Mutating a nanobody against an Aliikangiella response regulator

The target is a response regulator from Aliikangiella, possibly a single domain of it: MHLLVADDNEINLRVACAYLKALGIPAESIHTASNGREATELCDQQDFDLIFMDIQMPEVDGIEATRQILKNKEIKPAIVALTANTSEEAEREYRKAGMQMVLHKPVNKSAFMSALKLAQTT

The starting nanobody, numbered sequentially along its chain: DVQLQESGGGLVQAGGSLRLSCAASGSTLSDYAVGWWRQAPGKEREFVARILIGGSIKLADSVKGRFTISIDSAENTLALQMNRLKPEDTAVYYCFAINSNEYWGQGTQVTVSS

All structures and binding changes here are computed predictions, not laboratory measurements.

1. Q: In the binder's CDR3, I98 packs against target M101, while N99 only grazes target R95, Q100 and M101. Is the I98R+N99T mutant predicted to bind more strongly than its parent, the starting design? A: No, it appears to bind far more weakly, and the parent stays. No reliable pose emerges. A charge may suit the greasy methionine poorly, but either mutation could be responsible.

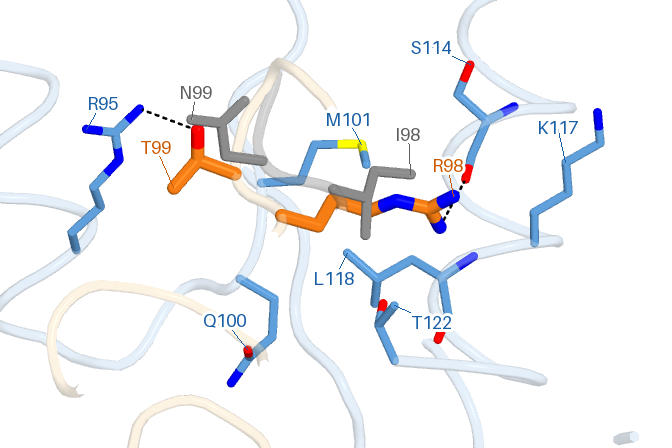
I98R+N99T near target R95, Q100 and M101, with old side chains gray, new ones orange and target residues blue. Each close-up shows one of several predicted models, with close polar atoms joined by dashes; the discussion ignores those that don't recur across predictions.

2. Q: Binder L52, in CDR2, rests on target A78 and Q100, and binder I98 on target M101. Does L52Y+I98P raise predicted binding? A: It doesn't; it lowers it sharply. The mutant finds no convincing placement. Tyrosine may crowd the site, or proline may distort CDR3.

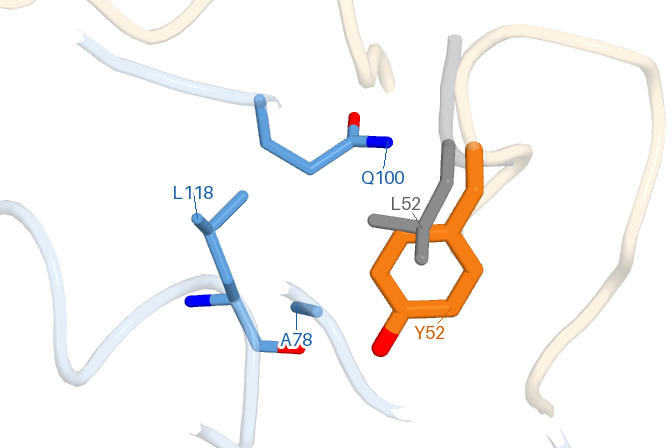
L52Y, overlaid on the parent's pose, near target A78, Q100 and L118.

3. Q: Binder A33, in CDR1, brushes target Q100 and L118. Binder S100, in CDR3, hydrogen-bonds to target R95 and the V102 backbone. Does A33N+S100F make the modelled binding better? A: No, it is worse. N33 hydrogen-bonds to the target Q100 backbone, and F100 packs on target E91 and V102. These gains may not repay the lost serine bonds and reduced packing by binder I53 and E102.

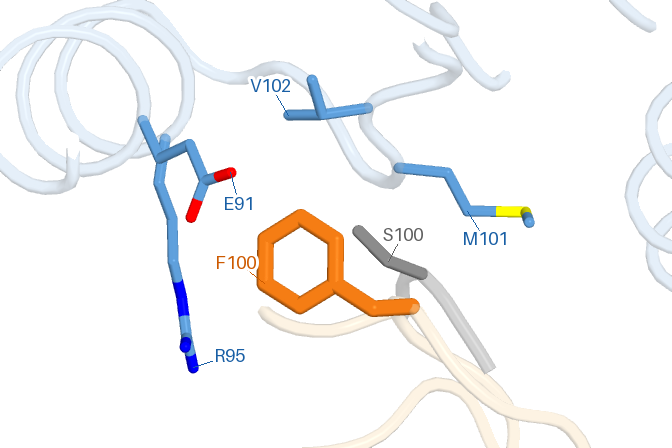
S100F near target E91, R95, M101 and V102.

4. Q: Binder A33 lies lightly against target Q100 and L118, and binder L52 packs on target A78 and Q100. Should I expect A33V+L52D to boost binding? A: No, expect a steep decline. The pose becomes uncertain. Burying aspartate in leucine's place is probably costly, though valine's extra bulk could also matter.

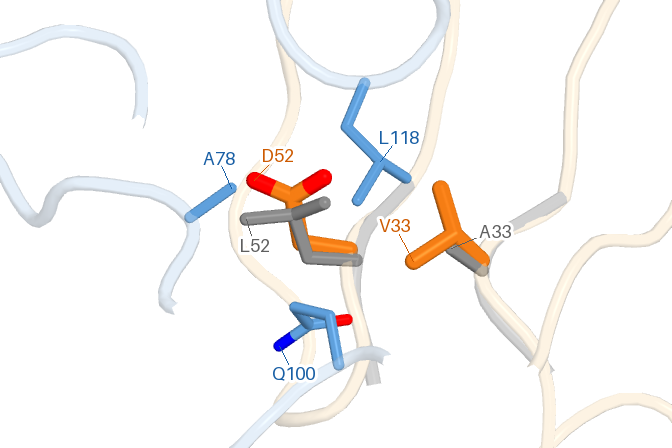
A33V+L52D, overlaid on the parent's pose, near target A78, Q100 and L118.

5. Q: Binder N99 has only glancing contact with target R95, Q100 and M101. How does the N99V mutant compare with the parent? A: It is predicted to bind much more weakly. No dependable pose remains, which such faint contacts don't explain. Valine branches close to the backbone and may disturb the loop's shape.

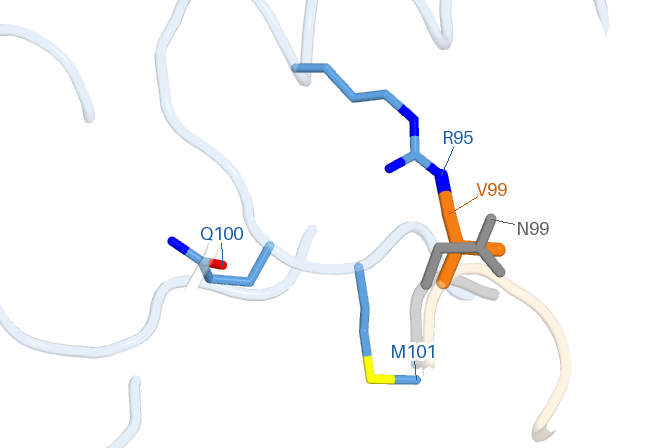
N99V near target R95, Q100 and M101.

6. Q: Binder K58, in CDR2, forms a salt bridge with target D49 and packs on T121. Is the K58Q mutant predicted to bind more strongly? A: Yes, it appears to, and it becomes the parent. Q58 merely skims target L118, but binder R50 gains a hydrogen bond to the target K117 backbone and packs on L118 and A119. Removing a nearby positive charge may let that arginine settle, outweighing the lost salt bridge.

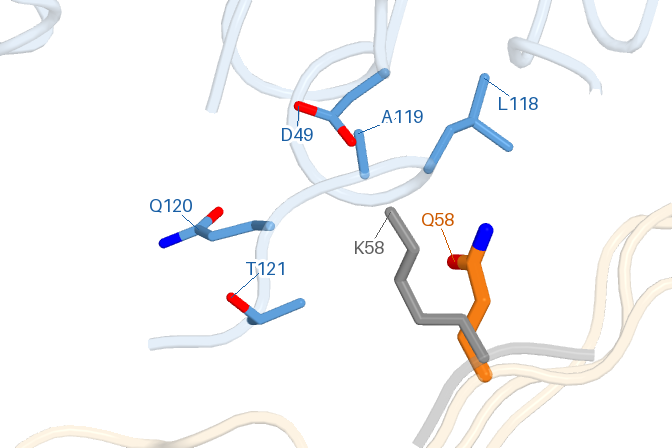
K58Q near target D49, L118 and T121.

7. Q: Binder F96, at the base of CDR3, packs on target K117. Does F96Q raise predicted binding? A: It doesn't; it lowers it greatly. Q96 makes no lasting contact, binder W37 loses its packing on target K117, and binder I98 shifts from target M101 and S114 to K117. The ring probably supports the lysine's hydrocarbon stem and organizes neighbouring side chains.

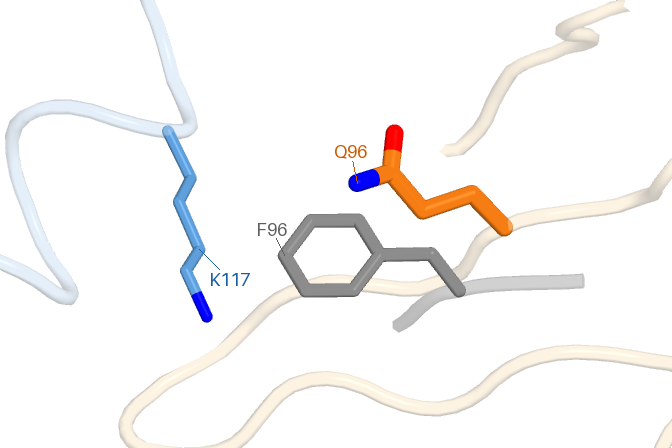
F96Q near target K117.

8. Q: In the current parent, binder N99 and S100 both hydrogen-bond to target R95, and S100 also bonds to the target V102 backbone. Does N99R+S100T make the modelled binding better? A: Yes, binding goes up, and both mutations are kept. R99 forms a salt bridge with target E91, despite lying near the positive R95, while T100 touches the target only lightly. Binder D31 gains a salt bridge with target R95. The new charge pairs plausibly explain the gain, though neither mutation is tested alone.

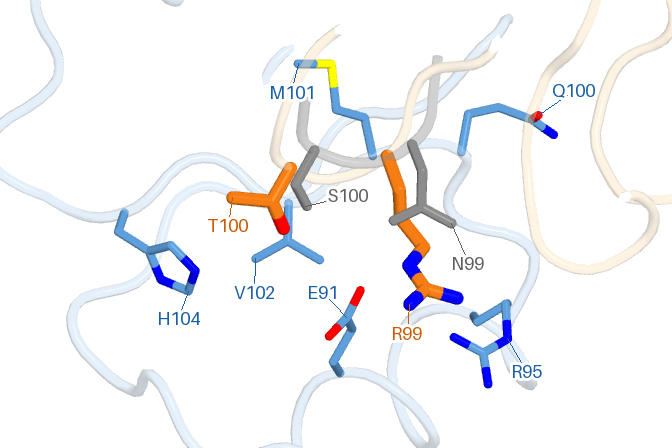
N99R+S100T near target E91, R95 and V102.

9. Q: Binder A33 grazes target Q100 and L118. Binder R50, in CDR2, hydrogen-bonds to the backbone of target K117, L118 and Q120. Should I expect A33S+R50Q to boost binding? A: No, expect a large decline. The mutant has no trustworthy pose. Glutamine is shorter and neutral, so it probably cannot reproduce arginine's bonds, although S33 may contribute.

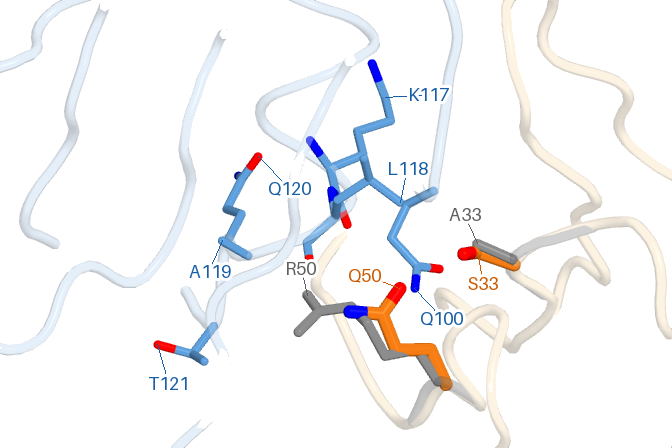
A33S+R50Q, overlaid on the parent's pose, near target Q100, K117, L118 and Q120.

10. Q: Binder F96 leans on target K117, and binder I98 on target M101 and S114. How does the F96L+I98F mutant compare with the parent? A: It is predicted to bind far more weakly. The binder shifts, placing F98 against target Q46 and leaving L96 without a steady partner. Binder D31 loses target R95. Shrinking one side chain while enlarging the other may spoil the original fit.

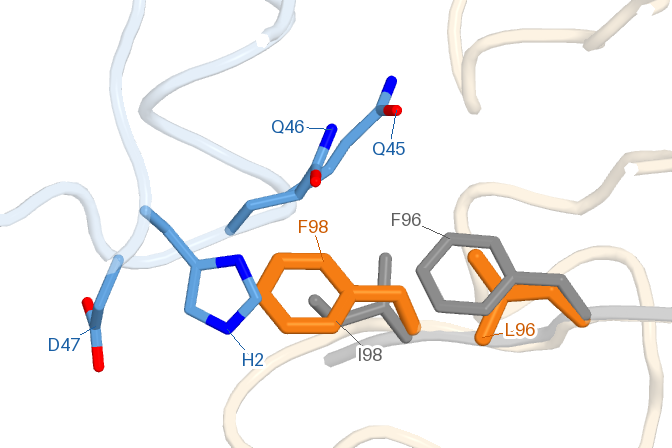
F96L+I98F, with the parent overlaid on the new pose, near target Q45, Q46 and D47.

11. Q: Binder D31, in CDR1, pairs with target R95. Binder E102, in CDR3, hydrogen-bonds to target S114 and forms a salt bridge with K117. Is the D31F+E102D mutant predicted to bind more strongly? A: No, it appears to bind much more weakly. No clear pose is found. Phenylalanine removes one charge pair, and the shorter aspartate may fall short of the other.

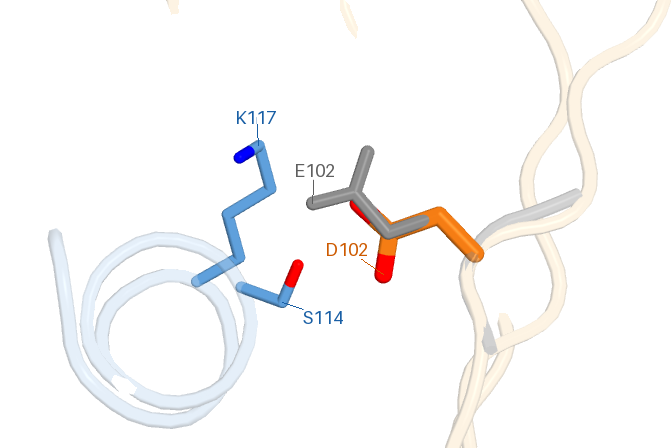
E102D, overlaid on the parent's pose, near target S114 and K117.

12. Q: Binder R50 grips the backbone at the end of the target's last helix, and binder E102 engages S114 and K117 on that helix. Does R50F+E102W raise predicted binding? A: It doesn't; it lowers it severely. The placement becomes unreliable, probably because aromatic rings cannot replace these two charged anchors.

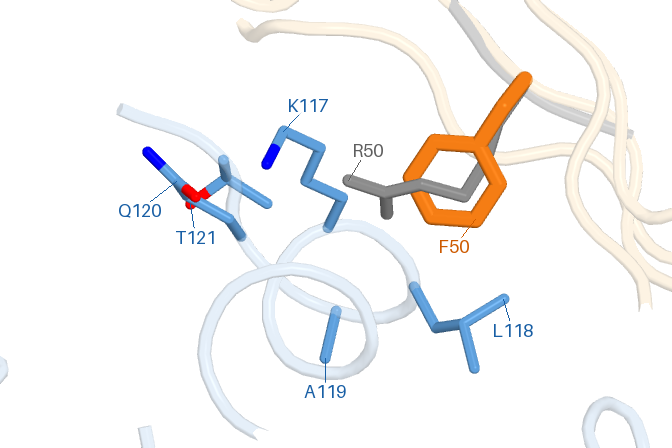
R50F, overlaid on the parent's pose, near target K117, L118, A119 and Q120.

13. Q: Besides its backbone hydrogen bonds, binder R50 packs on target L118 and A119. Does R50D make the modelled binding better? A: No, it is far worse. This mutation alone leaves no credible pose. A helix's C-terminal end exposes carbonyl oxygens, which likely welcome arginine's positive hydrogen-bond donors and repel aspartate.

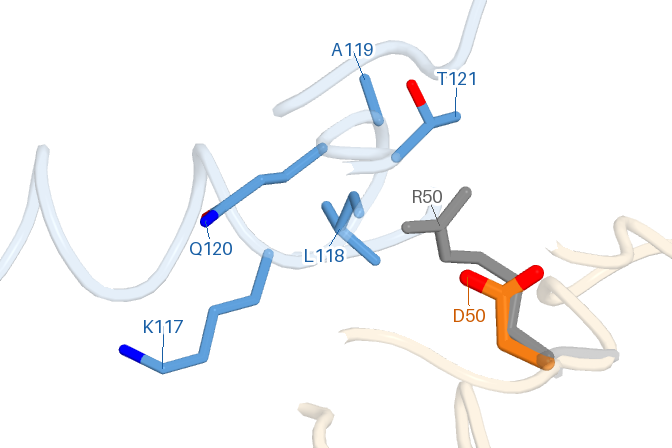
R50D, overlaid on the parent's pose, near target K117, L118, A119 and Q120.

14. Q: Binder D31 packs on target R95 and forms a salt bridge with it, while binder F96 packs on target K117. Should I expect D31T+F96W to boost binding? A: Yes, a boost is predicted, and this mutant becomes the parent. T31 keeps the packing without the salt bridge, and W96 still meets target K117. Binder R50 adds a hydrogen bond to the target A119 backbone, and binder R99 bonds backbone to backbone with target V102. The larger ring may seat the binder better, but the credit cannot be divided.

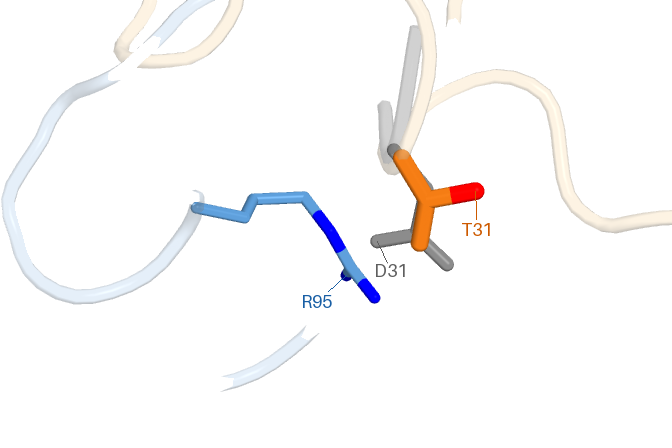
D31T near target R95.

15. Q: Binder I53, in CDR2, packs on target R95 and Q100, and its backbone bonds to Q100. Binder R99 engages target E91 and V102. How does the I53N+R99N mutant compare with the parent? A: It is predicted to bind much more weakly. N53 retains only the backbone bond, N99 hardly reaches the target, and binder T31 loses target R95. Losing both the packing and the E91 salt bridge probably loosens this side of the interface.

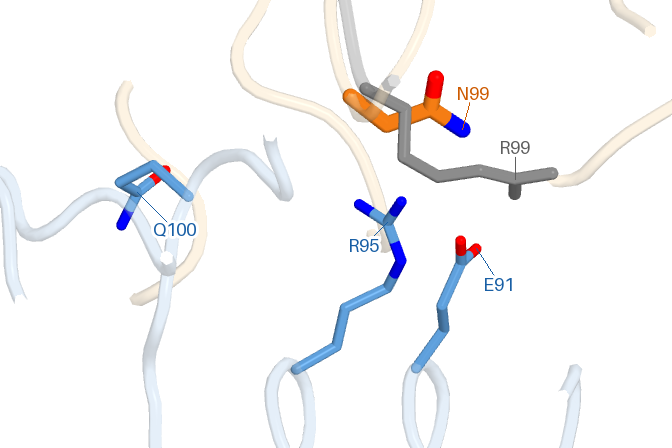
R99N near target E91, R95 and Q100.

16. Q: Binder R50 now bonds to the target backbone from K117 through Q120, and binder R99 pairs with target E91. Is the R50Y+R99I mutant predicted to bind more strongly? A: No, it appears to bind far more weakly. No firm pose survives. Both arginines' side-chain bonds are presumably lost, and isoleucine is branched like the threonine and valine tried at 99.

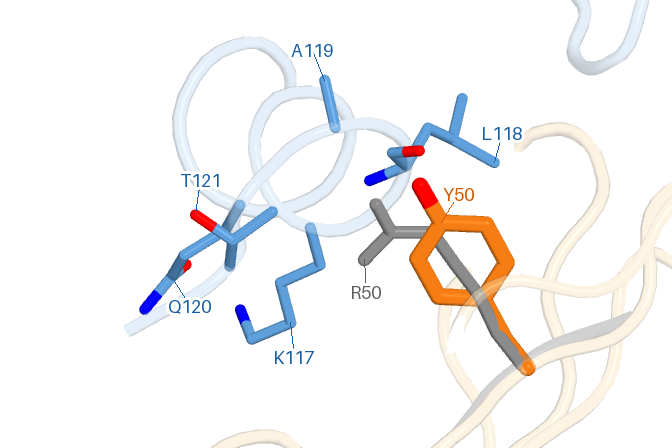
R50Y, overlaid on the parent's pose, near target K117, L118, A119 and Q120.

The best design is mutant 14, carrying D31T+K58Q+F96W+N99R+S100T. It has a confidently modelled interface and is predicted to bind far better than the start: DVQLQESGGGLVQAGGSLRLSCAASGSTLSTYAVGWWRQAPGKEREFVARILIGGSIQLADSVKGRFTISIDSAENTLALQMNRLKPEDTAVYYCWAIRTNEYWGQGTQVTVSS

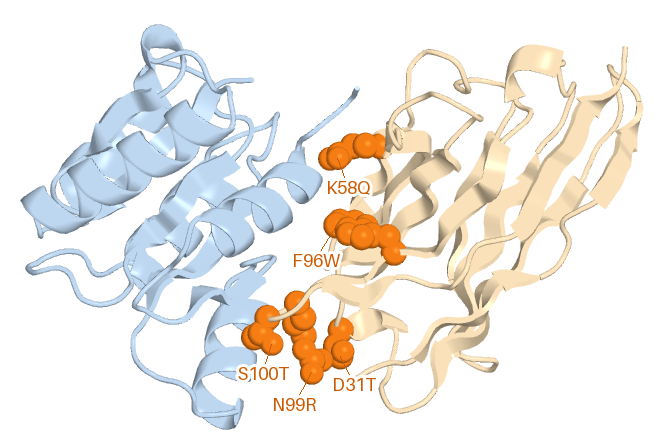
The final complex, target pale blue and binder pale orange, with side chains that differ from the start as orange spheres.

The predictions favor a binder that holds the target's last helix. Arginine at binder position 50 bonds to the backbone of target K117 through Q120, an aromatic ring at 96 joins framework W37 and W104 against target K117, and glutamate at 102 reaches target S114 and K117.

Alongside these, they favor aliphatic side chains at binder positions 52, 53 and 98, covering target Q100, R95 and M101, and arginine at 99 facing target E91. That evidence, like the case for E102, comes mostly from paired mutations. Glutamine is preferred to lysine at 58, and threonine is accommodated at 31 and 100.

The clearest things to avoid are aspartate at binder position 50, glutamine at 96 and valine at 99, each heavily penalized alone. Salt bridges need individual judgment, since those to target D49 and R95 both disappear in mutants predicted to bind better.